# Side-chain swaps in an antibody Fv designed against a methyltransferase

The target was a methyltransferase, or possibly one domain of it. The site lay mostly on its loops, which presented exposed backbone alongside charged and aromatic side chains.

Target sequence: MKLNVGCGNHRTDGWTNMDIERNDEVKPDIQGDLMDLPDEIQGVTHVYLGHVLEHLALGTIAPALSKLWERCVPGVEIAVVGPDCDRARALDRAGRLYGIKLQDVVHGAGRWANDVHLWECTPGRLERVLRRSGVQDVRHVSIASAELSAWPVTSRVDWQCAMIASLEAKP

Starting Fv: VH: QVQLVESGGGLIQPGGSLRLSCAASGFTVSSYMMSWVRQAPGKGLEWVSVINAFGDTDYADSVKGRFTISRDNSKNTLYLQMNSLRAEDTAVYYCARGMYNYYAMLYWGQGTLVTVSS VL: QSALTQPPSASGSPGQSVTISCTGTSSDVGRLLFVSWYQQHPGKAPKLMIYEVSFRPSGVPDRFSGSKSGNTASLTVSGLQAEDEADYYCSSLASKPNTWVFGGGTKLTVL

Modelled complex:
Amino acid sequence: MKLNVGCGNHRTDGWTNMDIERNDEVKPDIQGDLMDLPDEIQGVTHVYLGHVLEHLALGTIAPALSKLWERCVPGVEIAVVGPDCDRARALDRAGRLYGIKLQDVVHGAGRWANDVHLWECTPGRLERVLRRSGVQDVRHVSIASAELSAWPVTSRVDWQCAMIASLEAKP
Amino acid sequence: QVQLVESGGGLIQPGGSLRLSCAASGFTVSSYMMSWVRQAPGKGLEWVSVINAFGDTDYADSVKGRFTISRDNSKNTLYLQMNSLRAEDTAVYYCARGMYNYYAMLYWGQGTLVTVSS
Amino acid sequence: QSALTQPPSASGSPGQSVTISCTGTSSDVGRLLFVSWYQQHPGKAPKLMIYEVSFRPSGVPDRFSGSKSGNTASLTVSGLQAEDEADYYCSSLASKPNTWVFGGGTKLTVL
């Protein structure tokens, strides 16, 4: 099972698309919550988390991910994309943060009622969260990296960061 | 099931005021990014204003200070208050609902015509 | 003037493919962010055909495709049909935050 967590409007073929929402735009294969995973999520070989973790309370993320890893096979491949608030601030200071306000990168853009960020996502903090969940092989990659072409990435902008990881051993 | 119906267009003299309404059904207006987009007769599309789910607003430079976007959650209705109207404001005005997680305008009303003429 | 340049017209015969371009200025190259394409038949509201450069909303046929290279976005309509005759507009976020620009539009004629 290749799991696309928080798939939103874009169901990716060849992936099991999960979202907490089901509405006129969002039609996941599985309606599910990362904080309370459906039992059918099992045997996971790939996990994609695209703009999901910034919407969750920071202290709850590593425990939830640890439970997700229990549903995965040894050697599971992981990709995570989120905001890069350090980069967004640098672009804003340089007058080069185009098309979006710094506050929208940091706090959410309000494209819908729950488009809200609960913590400032940075490459360092995102890596720390992944390592706290039990993942040791974590790499920060450019959002423009060709390595991301195998993953369900829907947009690539200067104020995003990406992590690629794997988890070899589980008890 | 999502439907947007604009109203309140008509003929008005320069310097006049008009309020457009966009009645929404099938979703809650305050839960989405909502826009006004206009099209002068025989011309292209021009974005006018946006209000996001948090209530933050932005305007095209051509209308800033004259137009005000707002909503009434009890009526599930979006508004555009247009003051100090000019001949160049003559257009069909559309309301549009943004996508769940993107900056595209997914659902559109059929528009209401505003004519500003002496 | 629009910051996004489209050809004023394009044409093709039924079953052919047509590509419509949307070019930003050099100041807008990195600002072809979140490119969308809209179809508009005469007297009708615009319809979203492509969002985020290349994705189709539900109900849009796969003969409509989008791409971007450098400062130019493209809409390709393959297997042209009579109902594809319409005006087509590209859209992007502008340099000013949370503001949109539209291209000037392209009238597609099916011969």

All structures and outcomes were computed, so every verdict reflects a predicted interface and none an experiment. Binder residues are marked HC (heavy chain) or LC (light chain) and numbered sequentially along each chain; unmarked residues belong to the target. Each variant was built on and compared with the baseline, the best design up to that point.

## HC L106P + LC F55V

HC Leu106 in CDR-H3 rested against Glu25, and LC Phe55 in CDR-L2 covered His10 and Thr154. The variant showed greatly reduced predicted binding and was discarded. The proline only grazed Glu25, while the valine kept His10 but lost Thr154. Lost surface contact or a proline-constrained loop could have been responsible.

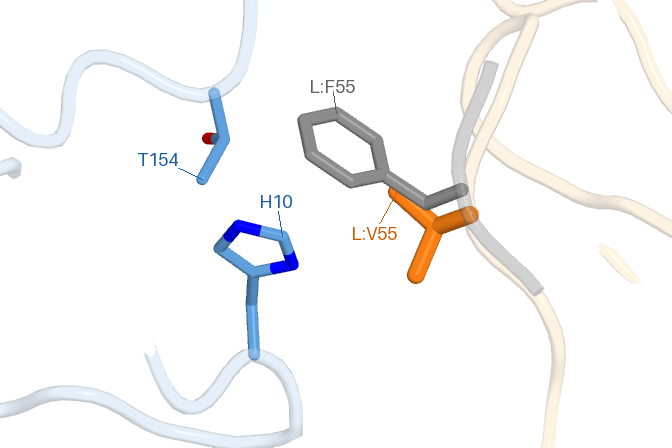
LC F55V beside His10 and Thr154, with the old side chain in gray, the new one in orange and target residues in blue. Dashes in these pictures mark polar contacts in a single prediction; the discussion ignores those that don't recur across predictions.

## HC Y103H

HC Tyr103 in CDR-H3 lay against Arg111. Introducing histidine was predicted to lower binding, and the baseline stood. The Arg111 contact persisted, but LC Asn98 lost its backbone hydrogen bond to Gly99. Tyrosine's larger, electron-rich ring may have been the better partner for an arginine.

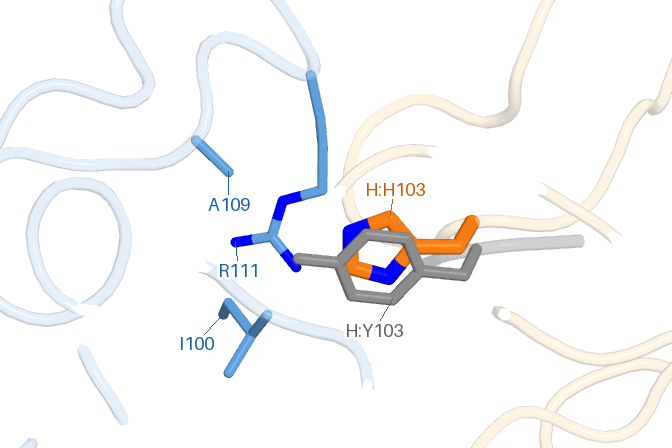
HC Y103H with Ile100, Ala109 and Arg111.

## HC F54V + LC P97D

HC Phe54 in CDR-H2 spanned Gly108, Ala109, Gly110 and Val116, and LC Pro97 in CDR-L3 touched Ile100 and Lys101. This variant was dropped as a weaker predicted binder. The valine only brushed Val116, and the aspartate found no lasting partner, not even Lys101. Both swaps removed nonpolar contact, so either could have caused the decline.

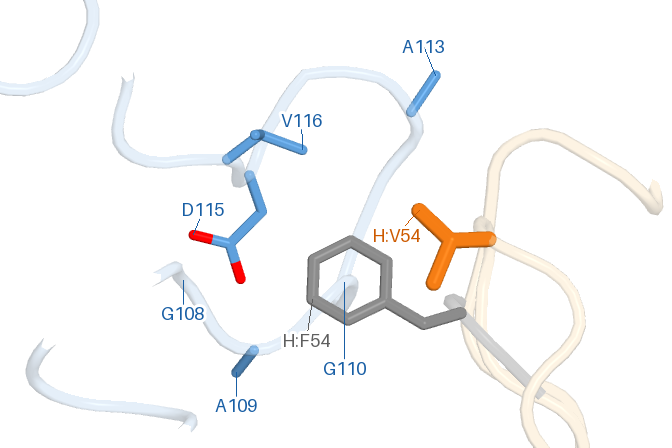
HC F54V with Gly108, Ala109, Gly110 and Val116.

## LC F34Y

LC Phe34 in CDR-L1 contacted Val157 and Trp159. The variant showed essentially unchanged predicted binding and was not kept. The tyrosine met Ile100 instead, as did HC Tyr103, while LC Ser95 lost its backbone bond to Gly99. Gains and losses appeared to cancel.

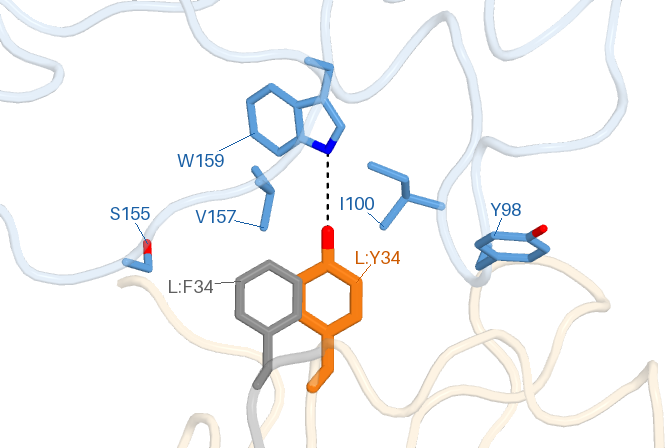
LC F34Y with Ile100, Val157 and Trp159.

## HC L106H + LC L33M

HC Leu106 lay against Glu25, while LC Leu33 in CDR-L1 only skimmed Tyr98 and Val157. Introducing both swaps left predicted binding intact, and the baseline remained. The histidine hydrogen-bonded to Glu25 and the methionine reached Val157 and Trp159. However, LC Phe34 lost Val157 and HC Met99 lost Asn9, so contact may simply have been redistributed.

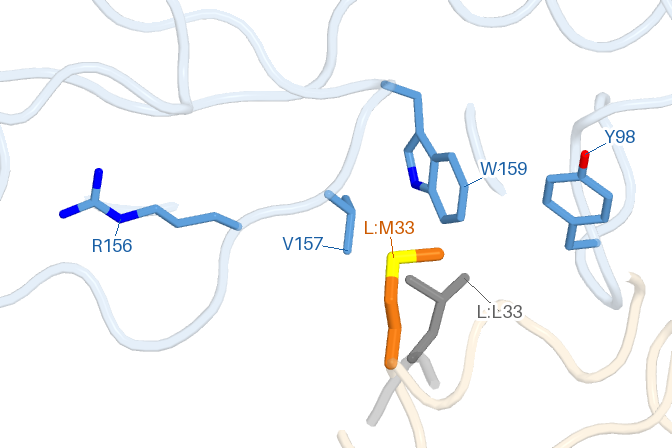
LC L33M with Tyr98, Val157 and Trp159.

## HC F54Y + LC Y51F

HC Phe54 covered Gly108 to Gly110 and Val116, and the framework residue LC Tyr51 lightly touched Asn9 and His10. The variant was set aside for weaker predicted binding. HC Tyr54 kept the ring's contacts and added hydrogen bonds to the Gly110 and Asp115 backbone, whereas LC Phe51 disengaged. The contacts did not clearly explain the loss, although burying one hydroxyl or removing the other could have been costly.

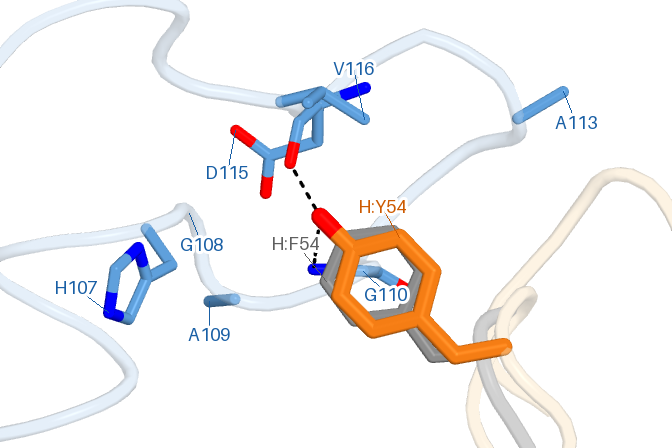
HC F54Y with Gly108 to Gly110, Asp115 and Val116.

## HC A53L + LC S95L

HC Ala53 in CDR-H2 nestled against Gly110 and Trp112, pairing its backbone with Gly110. LC Ser95 in CDR-L3 paired likewise with Gly99. The variant showed sharply reduced predicted binding and was rejected. The complex could not be modelled reliably, so no new contacts could be assigned. A branched leucine may have crowded either close backbone approach.

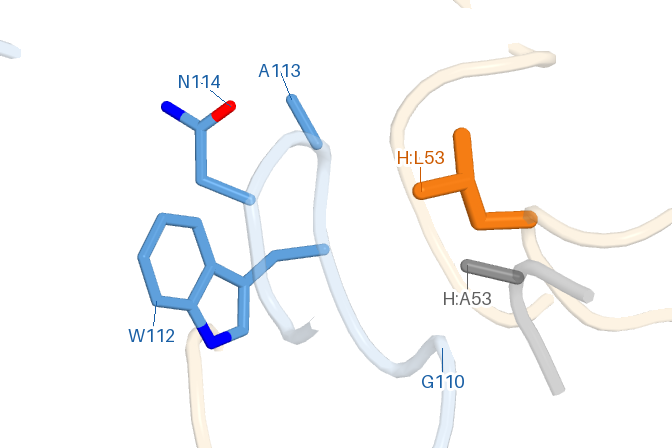
HC A53L with Gly110, Trp112 and Ala113.

## HC N101K

HC Asn101 in CDR-H3 hydrogen-bonded to Trp112 and, through its backbone, to Arg111. Introducing lysine raised predicted binding, and this variant became the baseline. The lysine retained the Arg111 bond, lay along Trp112 and hydrogen-bonded to the Gly6 backbone, while HC Tyr100 gained contact with Gly8. Its length probably let it bring a positively charged donor to a carbonyl beyond asparagine's reach.

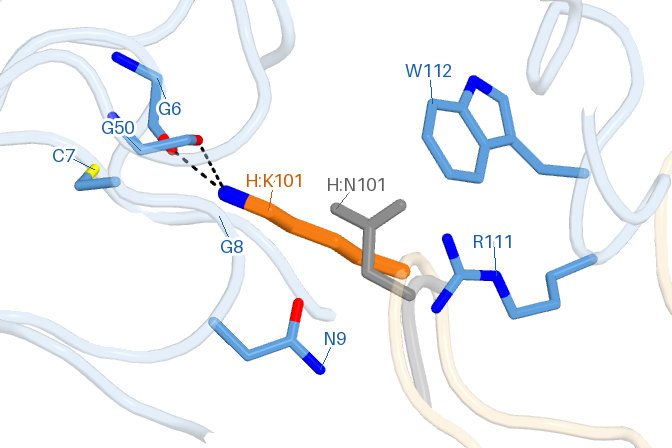
HC N101K with Gly6, Gly8, Arg111 and Trp112.

## LC R31W + LC S95Q

LC Arg31 in CDR-L1 leaned on Tyr98, and LC Ser95 shared a backbone bond with Gly99. The pair brought neither gain nor loss in predicted binding and was not retained. Both interactions survived, while LC Leu33 shifted from Tyr98 to Val157. Tryptophan apparently supplied equivalent contact, and the backbone bond did not require serine.

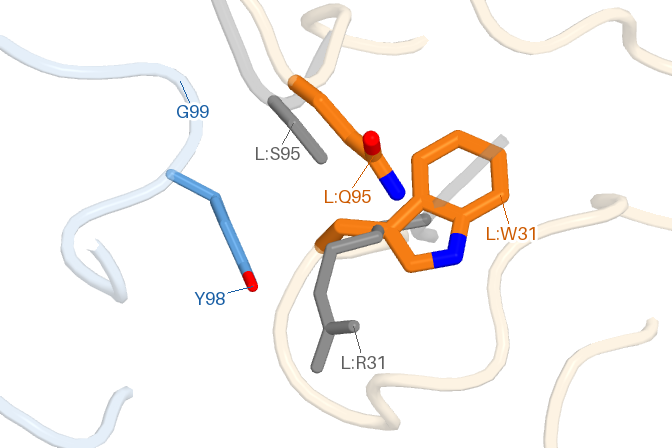
LC R31W + LC S95Q with Tyr98 and Gly99.

## HC N52T + HC F54Y

In CDR-H2, HC Asn52 hydrogen-bonded to the Ala109 backbone and touched Gly110. HC Phe54 covered Gly108 to Gly110, Asp115 and Val116. The variant showed reduced predicted binding and was discarded. The threonine kept Gly110 but lost the Ala109 bond, while the tyrosine again bonded to the Asp115 backbone. The lost bond was a plausible cause, although tyrosine had now appeared in two unfavorable pairs.

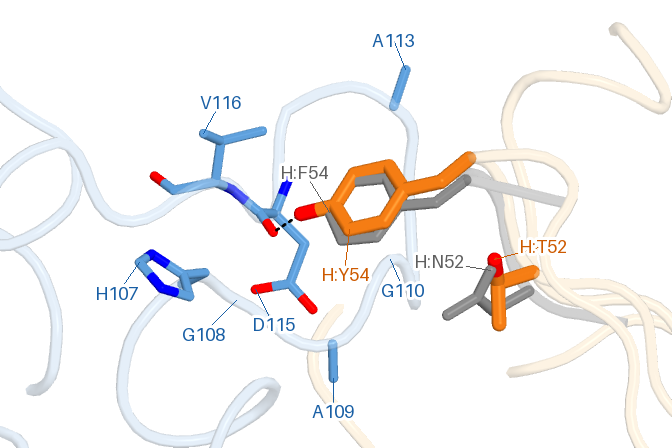
HC N52T + HC F54Y with Ala109, Gly110, Asp115 and Val116.

## HC Y100H + HC K101R

HC Tyr100 in CDR-H3 touched Gly8, Glu21, Val26 and Trp112, with a backbone bond to Glu25. HC Lys101 engaged Gly6, Arg111 and Trp112. Introducing the pair left predicted binding about level, so the baseline stayed. The histidine gave up Gly8 and Glu21 but lay against Glu25 and added a backbone bond to Asn9. The arginine reproduced the lysine's contacts, suggesting that either long, basic side chain could serve.

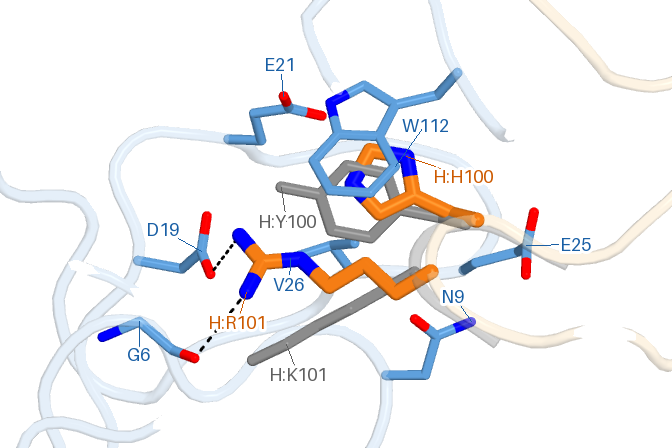
HC Y100H + HC K101R with Gly6, Asn9, Glu25, Val26 and Trp112.

## HC Y103I + LC D28E

HC Tyr103 lay against Arg111, whereas LC Asp28 in CDR-L1 had no persistent target contact. This variant was dropped for weaker predicted binding. The isoleucine still touched Arg111, the glutamate remained unengaged, and HC Tyr102 gained contacts with Cys7, Gly8 and Thr154. The histidine result pointed to the missing tyrosine ring, although the LC swap could have contributed.

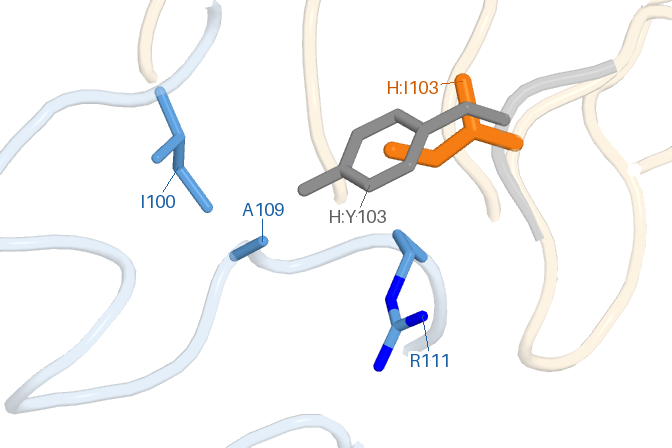
HC Y103I with Ile100, Ala109 and Arg111.

## HC Y102V + LC S95D

HC Tyr102 in CDR-H3 contacted Asn9, and LC Ser95 paired with the Gly99 backbone. The variant showed improved predicted binding and became the baseline. The valine left Asn9 and only grazed Arg111, while the aspartate kept the Gly99 bond and added contact with Tyr98. HC Lys101 now formed a salt bridge with Asp19, and HC Tyr100 and LC Tyr51 hydrogen-bonded to Asn9. Removing a bulky ring may have let these residues settle closer, but neither swap was tested alone.

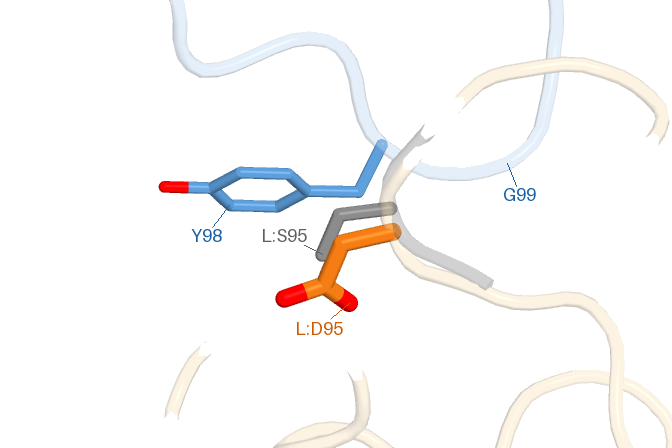
LC S95D with Tyr98 and Gly99.

## HC Y32I + LC E52D

HC Tyr32 in CDR-H1 by now only skimmed Arg111 and Trp112, and LC Glu52 in CDR-L2 hydrogen-bonded to Thr154. Introducing both swaps raised predicted binding, and they were carried forward. The isoleucine remained marginal, whereas the aspartate switched to His10, touching it and forming a hydrogen bond. HC Tyr107 gained contact with Glu25 as HC Tyr100 lost its backbone bond there. The shorter acid may have suited His10, though its share of the gain was not isolated.

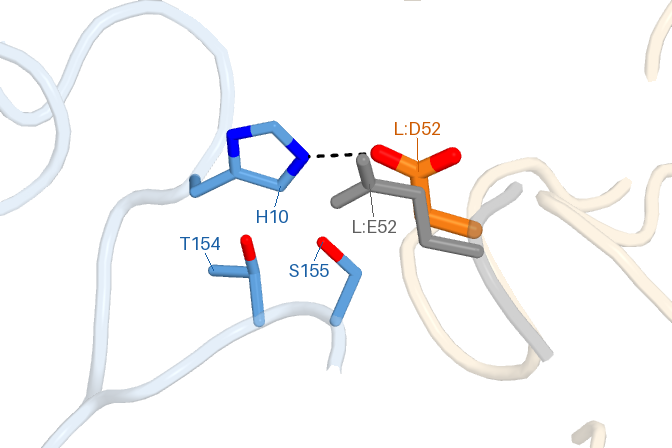
LC E52D with His10, Thr154 and Ser155.

## HC F54P + HC R97H

HC Phe54 covered Gly108, Gly110 and Val116, and HC Arg97 at the base of CDR-H3 formed a salt bridge with Glu25. The variant was rejected as a weaker predicted binder. The proline retained only Gly110, and the shorter, largely neutral histidine hardly reached Glu25. Loss of the ring, the salt bridge or both probably accounted for the decline.

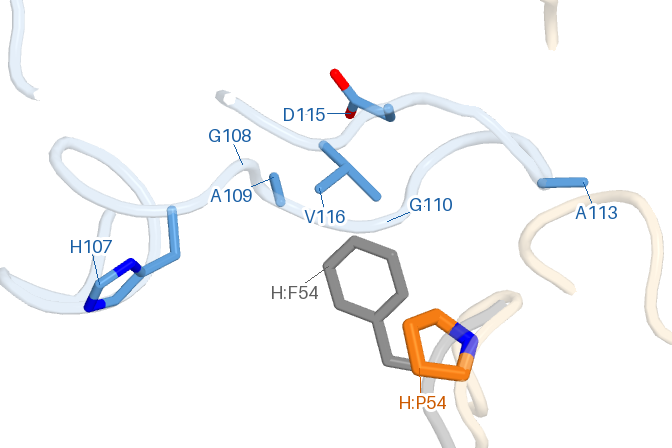
HC F54P with Gly108, Gly110 and Val116.

## HC K101N + HC Y103D

HC Lys101 engaged Gly6, Asp19, Arg111 and Trp112, while HC Tyr103 lay against Arg111. The variant showed reduced predicted binding and was not kept. The restored asparagine bonded to Asn9 but lost Gly6 and Asp19, and HC Tyr100 also lost Asp19. The aspartate scarcely met Arg111 despite its opposite charge. Both swaps probably hurt, given the earlier single swaps at these positions.

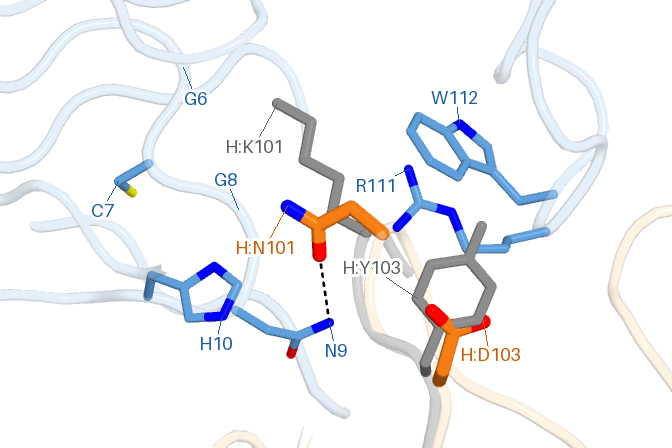
HC K101N + HC Y103D with Gly6, Asn9, Arg111 and Trp112.

## LC L93E

LC Leu93 in CDR-L3 rested against Gly99. Introducing glutamate lowered predicted binding, and the baseline stood. The Gly99 contact remained, but LC Asp95 lost Tyr98 and LC Phe34 lost Ser155. An unpaired charge in a nonpolar position, close in sequence to LC Asp95, was the likely liability.

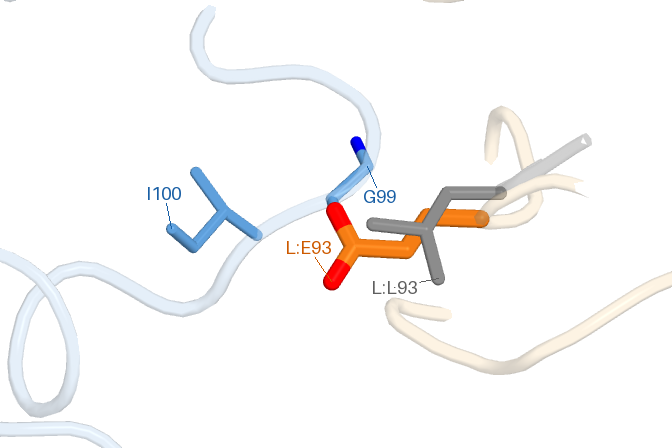
LC L93E with Gly99 and Ile100.

## The resulting design

The best design carried HC Y32I + HC N101K + HC Y102V + LC E52D + LC S95D. Its interface was modelled with confidence, and its predicted binding was far better than that of the starting Fv.

Final Fv: VH: QVQLVESGGGLIQPGGSLRLSCAASGFTVSSIMMSWVRQAPGKGLEWVSVINAFGDTDYADSVKGRFTISRDNSKNTLYLQMNSLRAEDTAVYYCARGMYKVYAMLYWGQGTLVTVSS VL: QSALTQPPSASGSPGQSVTISCTGTSSDVGRLLFVSWYQQHPGKAPKLMIYDVSFRPSGVPDRFSGSKSGNTASLTVSGLQAEDEADYYCSSLADKPNTWVFGGGTKLTVL

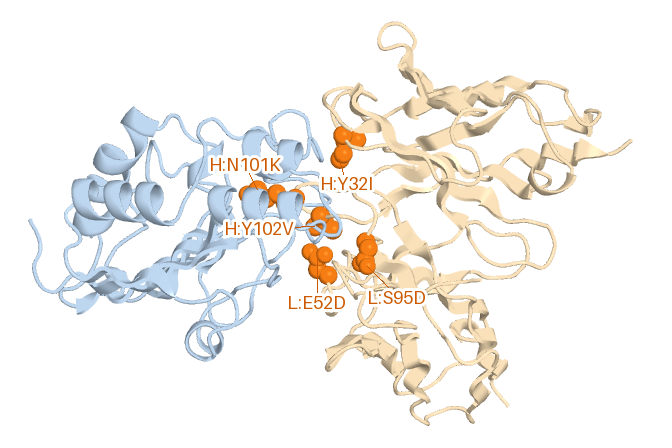
The final complex, with the target in pale blue, the binder in pale orange and side chains that differ from the start as orange spheres.

## What the predictions favored

The modelled interface centered on the Gly108 to Ala113 loop, held by HC Ser31, HC Met33, HC Asn52, HC Ala53 and CDR-H3 through backbone hydrogen bonds and close contact. Single swaps gave the clearest preferences: a long, basic side chain at HC 101 reaching toward Gly6 and Asp19, tyrosine at HC 103 against Arg111, and leucine over glutamate at LC 93.

Paired swaps gave weaker support for keeping HC Asn52, a small HC Ala53, HC Phe54 over the glycine-rich surface, HC Arg97 opposite Glu25 and LC Phe55 against His10. The predictions also favored valine at HC 102 together with aspartate at LC 95, and isoleucine at HC 32 together with aspartate at LC 52. LC 31, LC 33, LC 34, HC 100 and HC 106 tolerated at least one alternative without gain.

The predictions argued against shrinking the rings at HC 54 and HC 103 or placing acids at the nonpolar LC 93 and LC 97 contacts. The steepest losses came from proline at HC 106 paired with valine at LC 55, and from leucines at both HC 53 and LC 95. Extra hydrogen bonds did not guarantee better predicted binding, as both HC Tyr54 variants showed.